# Reading a minibinder interface on a Collimonas DUF4402 protein

The surface this binder covers has two parts: a stretch of helices mixing charged and hydrophobic side chains, and a set of strands dotted with aromatic and aliphatic ones, with loops at the edges. It belongs to a DUF4402 domain-containing protein from Collimonas, of which the sequence here may be a single domain.

Target sequence: MKLIYRIILLCLATSSAQGAAIGGYRGDAPNVELRISINGQAVLGERELEELSLSATEQELRVAFDQSLTSLTRGQSVQLTVEMIESNGIRSDVTANPAMFYDAVGRDTLSVSNDGFVTALPDSSGSVIGQLLVLYNTPEKSGFNYVYFDIDPNK

Starting minibinder: KKKKQKLYFPSPEEYFEYFSGGFGPPSPEIIEIIEELEELEIDEDELFRLALLRIKLRRLGYAEYLKAAAFRQRQFLLRER

Folding the sequences together gives this model.
Amino acid sequence: MKLIYRIILLCLATSSAQGAAIGGYRGDAPNVELRISINGQAVLGERELEELSLSATEQELRVAFDQSLTSLTRGQSVQLTVEMIESNGIRSDVTANPAMFYDAVGRDTLSVSNDGFVTALPDSSGSVIGQLLVLYNTPEKSGFNYVYFDIDPNK
Amino acid sequence: KKKKQKLYFPSPEEYFEYFSGGFGPPSPEIIEIIEELEELEIDEDELFRLALLRIKLRRLGYAEYLKAAAFRQRQFLLRER
């Protein structure tokens, strides 16, 4: 059997797409960073906490997490700004990009528009913490972060 | 009135089937993390733990699993309505 046929068969048999999609993460998929700000101030997200975890104790991470919260009163809204940073250093504002996906985990606490406009929902529950997923997803580039809100902290 | 909200993560079996890989199951460490994630509920005392477990999974190369879990969570919330 000629070497070319063995290479072709091996490529088909290895299921290269499966290798990229299955556990044992290969580390070679394109990634982008998503950095969030509100009113020109950087918001510390889960990705930033991950960077801190390389040199911080769990207790230090807990303090950073507690300090990362953006305070909102119920009914208050804020507009996120999301900057995408590519591996080559190119930066772009992707806040309203169609590839963005915003999701307010715990729907009874927050709402979010497709353009990153976040509202603390009216609720009689008292002080709660909200979580927002920020995801950019295309076949060529993907990345995500989470940001956290302290809702009605002076209840 | 406090309401805990359950997160819906793909089980280790669903993760394996989703990717159709035939590469074998995730390691025991990954399985333990996913099993803990399946038991967490969203409340203020457990949200830091949730963040920490997601950080561990990302550092182990499981960003695509976390992305799949986020889409599944949204589908579950839509069905709850």

The 81-residue binder sets its third helix against the target's helices and neighbouring strands, while its fourth lies over the strands. Each round edits the binder and compares the result with the best version so far, the working design. All structures and binding effects here are model predictions, and none is an experimental finding.

## Round 1

Q: Binder Q5, in a loop, hydrogen-bonds to the backbone of target G106, and F19 in helix 1 grazes target I22. What does Q5K+F19Y do?

A: Predicted binding is essentially unchanged, so the working design stays. K5 has no steady partner, Y19 still only grazes I22, and a shifted pose takes binder F71 off target L135. These lost contacts appear to cost little.

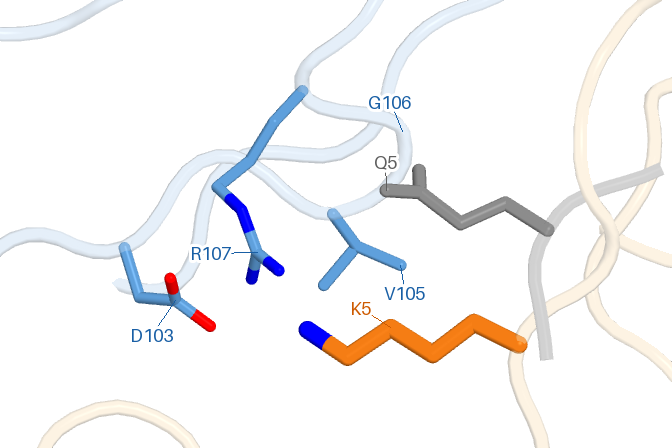
Q5K near target V105 and G106, with the old side chain gray, the new one orange and target residues blue. Throughout, dashed lines are the polar contacts of just the one model drawn; the discussion ignores those that don't recur across predictions.

## Round 2

Q: Binder G21 in helix 1 brushes target I22. R54 in helix 3 forms a salt bridge with target E46, rests against Y146 and hydrogen-bonds to Q131 and Y148. How does G21P+R54F fare?

A: It comes out far behind in the prediction, with no reliable pose. Phenylalanine cannot supply arginine's charge or hydrogen bonds, and proline may disturb the helix. Either could be responsible.

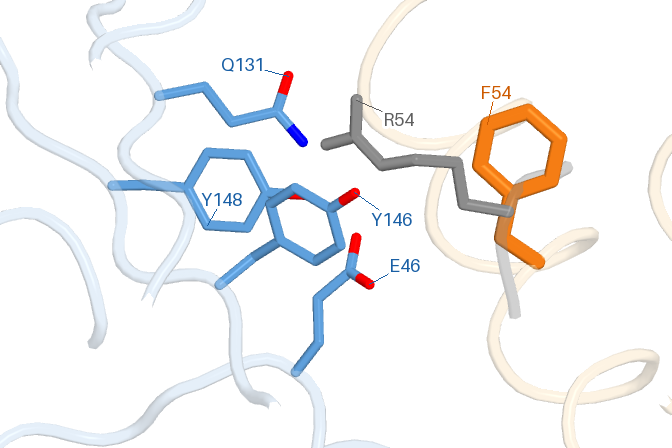
R54F among target E46, Q131, Y146 and Y148.

## Round 3

Q: In binder helix 3, E44 touches target I129, and L47 touches I129 and Q131. What follows from E44I+L47V?

A: Predicted binding is reduced. Both new side chains reach target F65, and V47 also meets Y148. The pose shifts, pairing binder R58 with target E46 but separating binder F71 from target L135. The contacts alone don't explain the drop, though β-branched residues like these generally suit helices poorly.

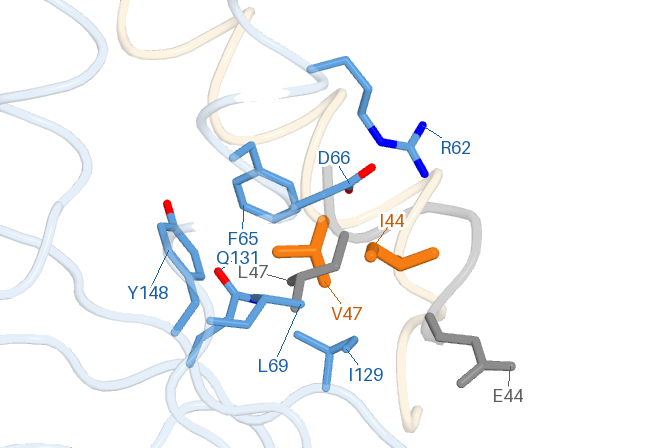
E44I+L47V beside target F65, I129, Q131 and Y148.

## Round 4

Q: In binder helix 4, Q75 has no steady partner and L77 only skims target R107. What happens with Q75D+L77R?

A: The pair comes out ahead in the prediction and becomes the working design. D75 meets target G23 and hydrogen-bonds to the G24 backbone. R77 lies against target F101 and forms a salt bridge with D103, despite the like charge of R107 nearby. The pose shifts, and binder Q73 also bonds to D103. These new polar links plausibly anchor helix 4, though the credit cannot be divided.

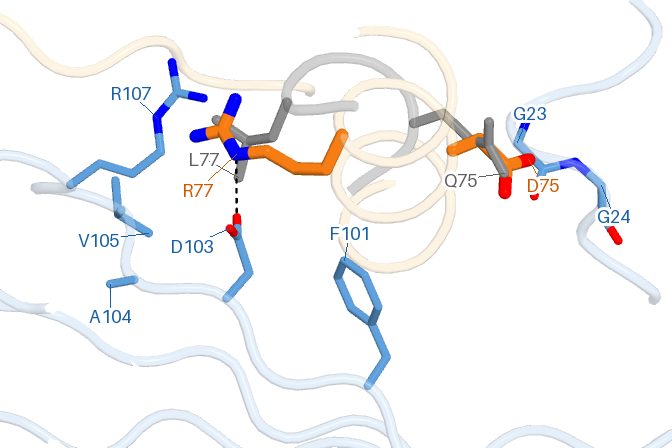
Q75D+L77R with target G23, G24, F101, D103 and R107.

## Round 5

Q: Binder L47 now sits against target I129, Q131 and Y148. R58, also in helix 3, pairs with target E50 but lies near the positive R47. Where does L47W+R58Q land?

A: About level in the prediction, and the edits are not kept. W47 adds target V105 and a hydrogen bond to the I129 backbone. Q58 still touches E50, shedding both the salt bridge and the like-charge neighbour. Gains and losses may cancel.

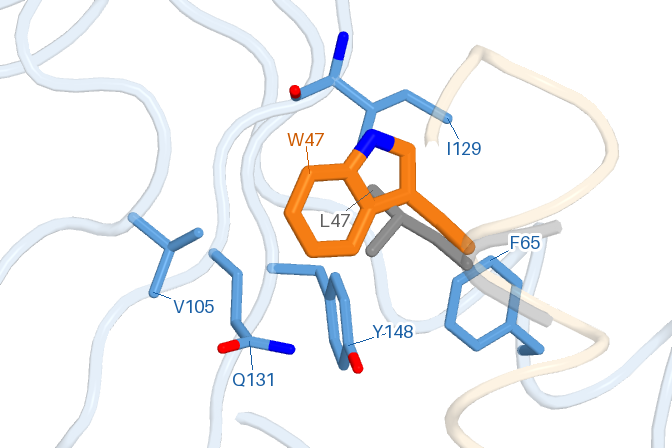
L47W with target V105, I129, Q131 and Y148.

## Round 6

Q: Binder L66 in helix 4 lightly touches target F144, while D75 bonds to the backbone of target G24. What comes of L66R+D75N?

A: Predicted binding is sharply reduced. The binder adopts a different pose, where neither new residue has a steady partner. Arginine may suit the aromatic neighbour less well than leucine, or neutral asparagine may hold the backbone less firmly than aspartate.

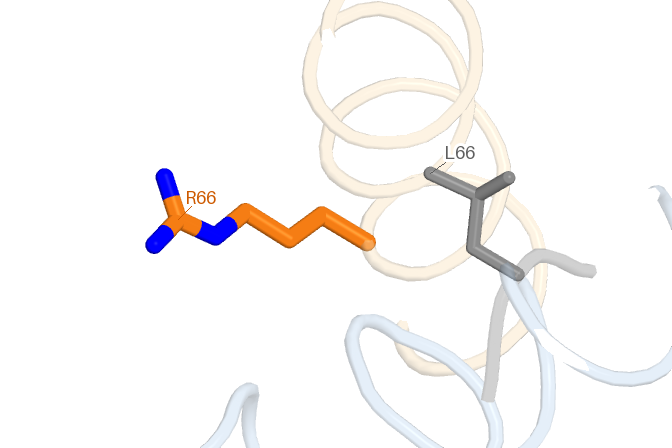
Close-up of the binder edit L66R.

## Round 7

Q: Binder E44 contacts target I129, and D45 grazes target R62. P25 in a loop and R72 in helix 4 have no steady partners. What about P25Y+E44M+D45I+R72T?

A: This variant falls far behind in the prediction and cannot be placed with confidence. Removing two acids near R62 may weaken electrostatic attraction, but four simultaneous edits leave the cause open.

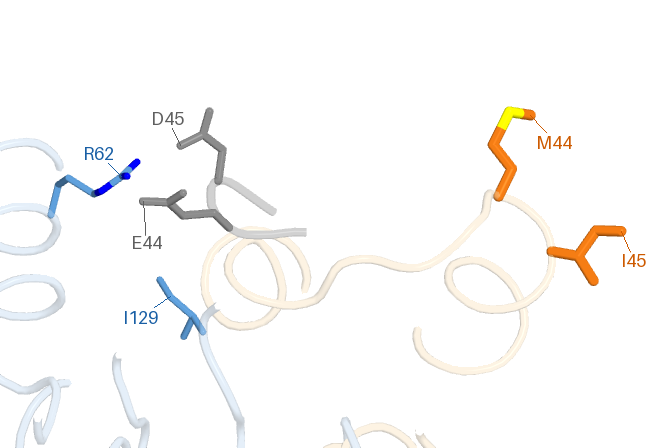
E44M+D45I near target R62 and I129.

## Round 8

Q: Binder E17 in helix 1 touches target L12, and L47 contacts target I129, Q131 and Y148. F23 and F76 have no steady partners. How does E17S+F23Q+L47F+F76R compare?

A: Predicted binding is improved, and all four edits enter the working design. F47 keeps leucine's partners, the other three hold no steady contact, and binder A70 loses target L133. The contacts don't account for the gain. A ring may fill the site better, or replacing two idle phenylalanines with polar residues may help.

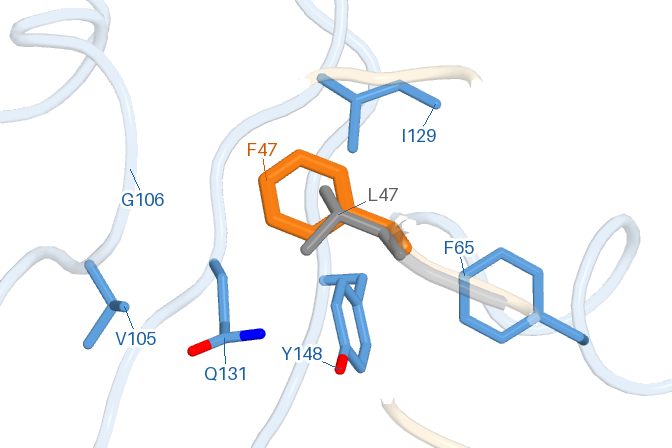
L47F beside target V105, I129, Q131 and Y148.

## Round 9

Q: In binder helix 4, L66 brushes target F144, and Q73 touches target L133 while hydrogen-bonding to D103. What is the effect of L66E+Q73K?

A: The prediction puts it far behind. The pose changes, leaving both new residues without steady partners. Lysine might have paired with D103 but does not. Both charges tried at position 66 accompany a changed pose, suggesting a hydrophobic preference, although neither was tested alone.

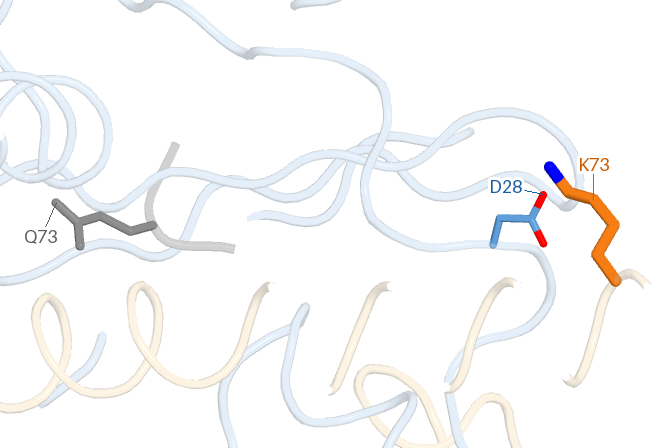
Q73K, shown with target D28.

## Round 10

Q: Binder E44 rests against target V128 and I129, and E64 in helix 4 hydrogen-bonds to target Y25 and N31. What does E44Y+E64T bring?

A: A large reduction in predicted binding, with no dependable placement. Threonine is probably too short to reproduce glutamate's bonds. Isoleucine, methionine and now tyrosine at position 44 have all appeared in losing variants, always alongside other edits.

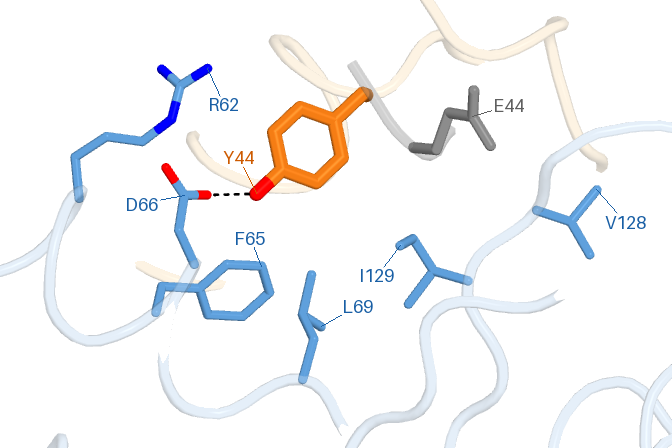
E44Y near target R62, F65, V128 and I129.

## Round 11

Q: Binder R59 in helix 3 hydrogen-bonds to target S53 and touches L54, while R74 in helix 4 lies against target F101. How does R59Y+R74Q turn out?

A: It comes out far behind in the prediction, and its pose is uncertain. Rigid tyrosine may miss the bonds a flexible arginine makes, and glutamine gives up a possible cation–π attraction to the F101 ring.

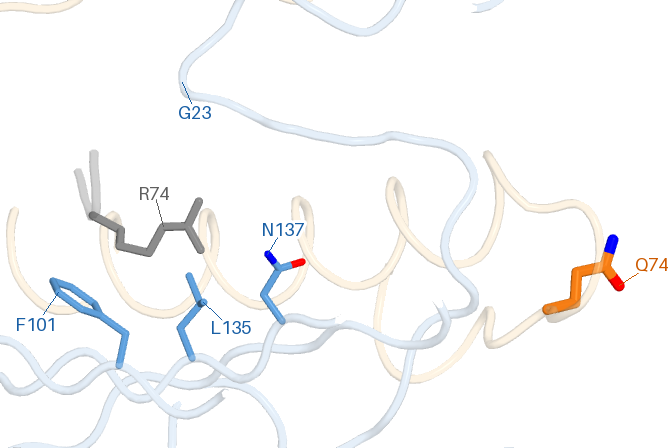
R74Q with target G23, F101, L135 and N137.

## Round 12

Q: Binder L52 in helix 3 leans on target E58, and D75 holds the target's G23–G24 loop. What results from L52F+D75E?

A: Predicted binding is greatly reduced, and no convincing pose emerges. Phenylalanine may crowd the target helix. Glutamate keeps the charge but adds length, so together with D75N it hints that position 75 needs both a short reach and a negative charge.

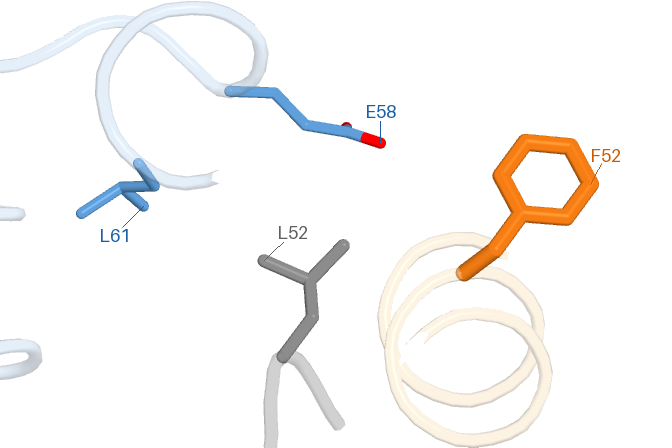
L52F next to target E58 and L61.

## Round 13

Q: Binder E14 in helix 1 skims target I22. F71 in helix 4 nestles among target Y25, L135, N137 and S142. What happens with E14R+F71A?

A: The variant trails far behind in the prediction. In a different pose, R14 meets target F101 and A71 has no steady contact. Losing a well-surrounded ring is the likelier cause, though the charge reversal may contribute.

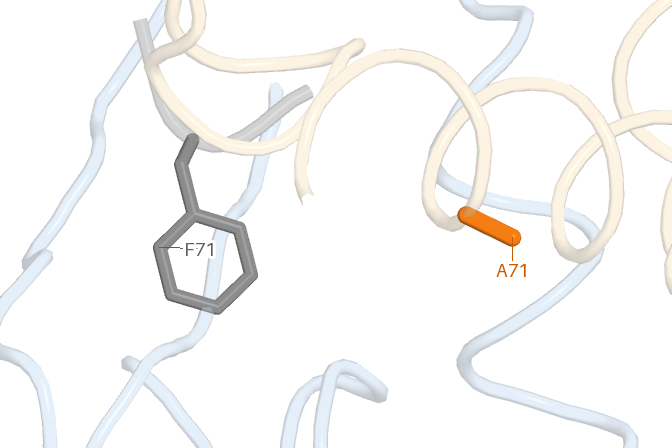
Close-up of the binder edit F71A.

## Round 14

Q: Binder Y15 in helix 1 grazes target I22, and F48 in helix 3 sits among target E58, L61, R62 and F65. How does Y15Q+F48L do?

A: Predicted binding is much reduced, with the binder's position unresolved. Leucine is hydrophobic too, but may underfill a site that takes a broad ring. Y15 could also matter to the binder's own fold.

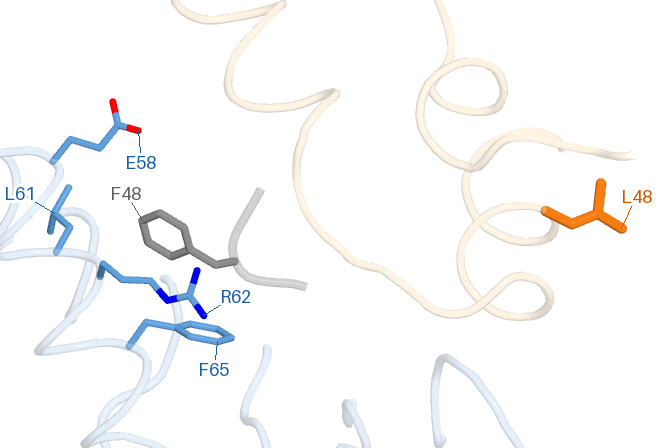
F48L among target E58, L61, R62 and F65.

## Round 15

Q: Binder R54 and R58 form salt bridges with target E46 and E50 respectively. Y18 touches target I22, and K2 has no steady partner. What follows from K2L+Y18F+R54Y+R58Y?

A: The set comes out far behind in the prediction, without a trustworthy pose. Tyrosines cannot balance the two target acids. Since R58Q was tolerated alongside L47W, and R54F also featured in a large loss, position 54 is the stronger suspect.

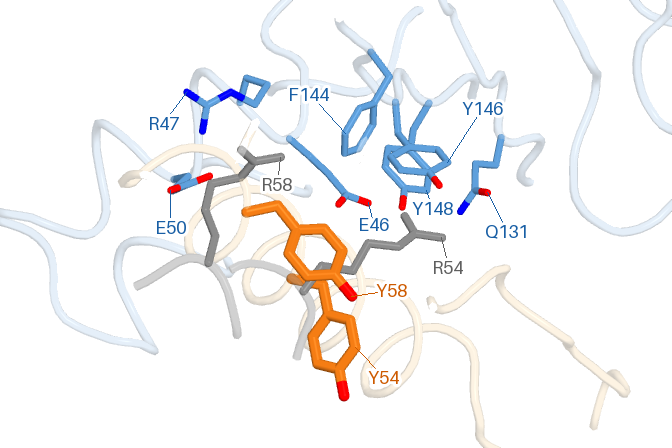
R54Y+R58Y facing target E46, R47, E50 and Y146.

## Round 16

Q: Neither binder I30 in helix 2 nor A63 in helix 4 has a steady target contact. What does I30A+A63E do?

A: Predicted binding is improved, making this the working design. E63 forms a salt bridge with target R47, while A30 stays out of contact. Binder Y18 also gains hydrogen bonds to the backbone of target Y25 and R26. The new acid plausibly offsets the like charges of target R47 and binder R58, although I30A may contribute indirectly.

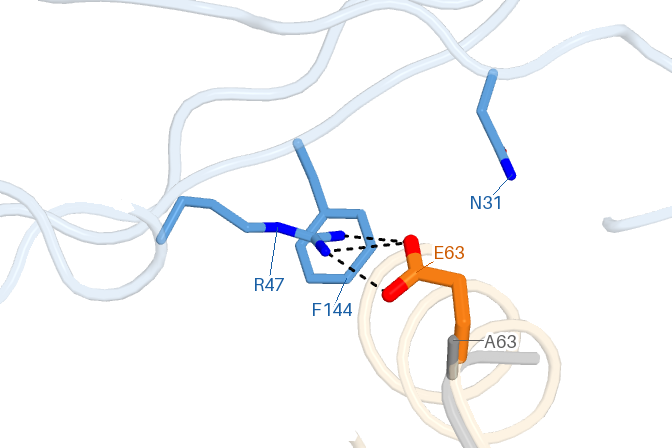
A63E with target N31, R47 and F144.

## What this target wants

The best design carries Q75D+L77R, E17S+F23Q+L47F+F76R and I30A+A63E. It comes out far ahead of the start in the prediction, with a confidently modelled interface.

Final minibinder: KKKKQKLYFPSPEEYFSYFSGGQGPPSPEAIEIIEELEELEIDEDEFFRLALLRIKLRRLGYEEYLKAAAFRQRDRRLRER

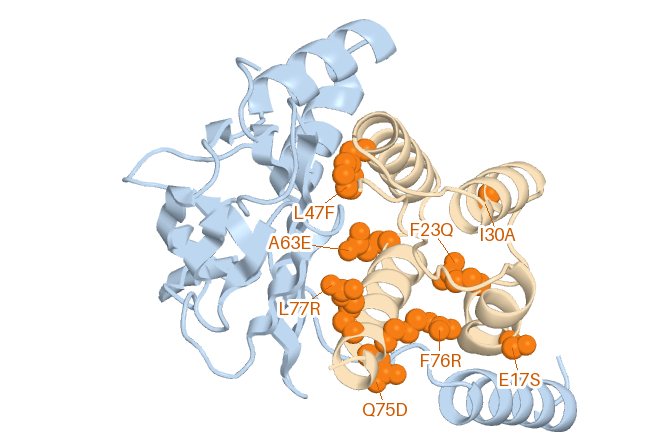
The final complex, with the target pale blue, the binder pale orange and side chains changed from the start as orange spheres.

Every round combined edits, so preferences at single positions are inferences. The predictions favor aromatic rings at three binder positions: F48 against target L61 and F65, F47 against I129 and Y148, and F71 between Y25 and L135. They also favor keeping binder L66 hydrophobic beside target F144.

Around those contacts, they favor matched charges: binder R54 with target E46, E63 with target R47, and R77 with target D103. Binder R58 pairs with target E50 but appears more replaceable. Binder R74 and R77 lie against target F101, while binder R59, E64, Q73 and Y18 supply hydrogen bonds, and a short acid at 75 suits the target's glycine loop.

The predictions discourage shrinking the rings at binder positions 48 and 71, swapping the interface arginines for aromatics, charging position 66, or trading E44 for a hydrophobic side chain. They lean toward a binder that keeps its rings in place and offers the target's charged residues an opposite charge.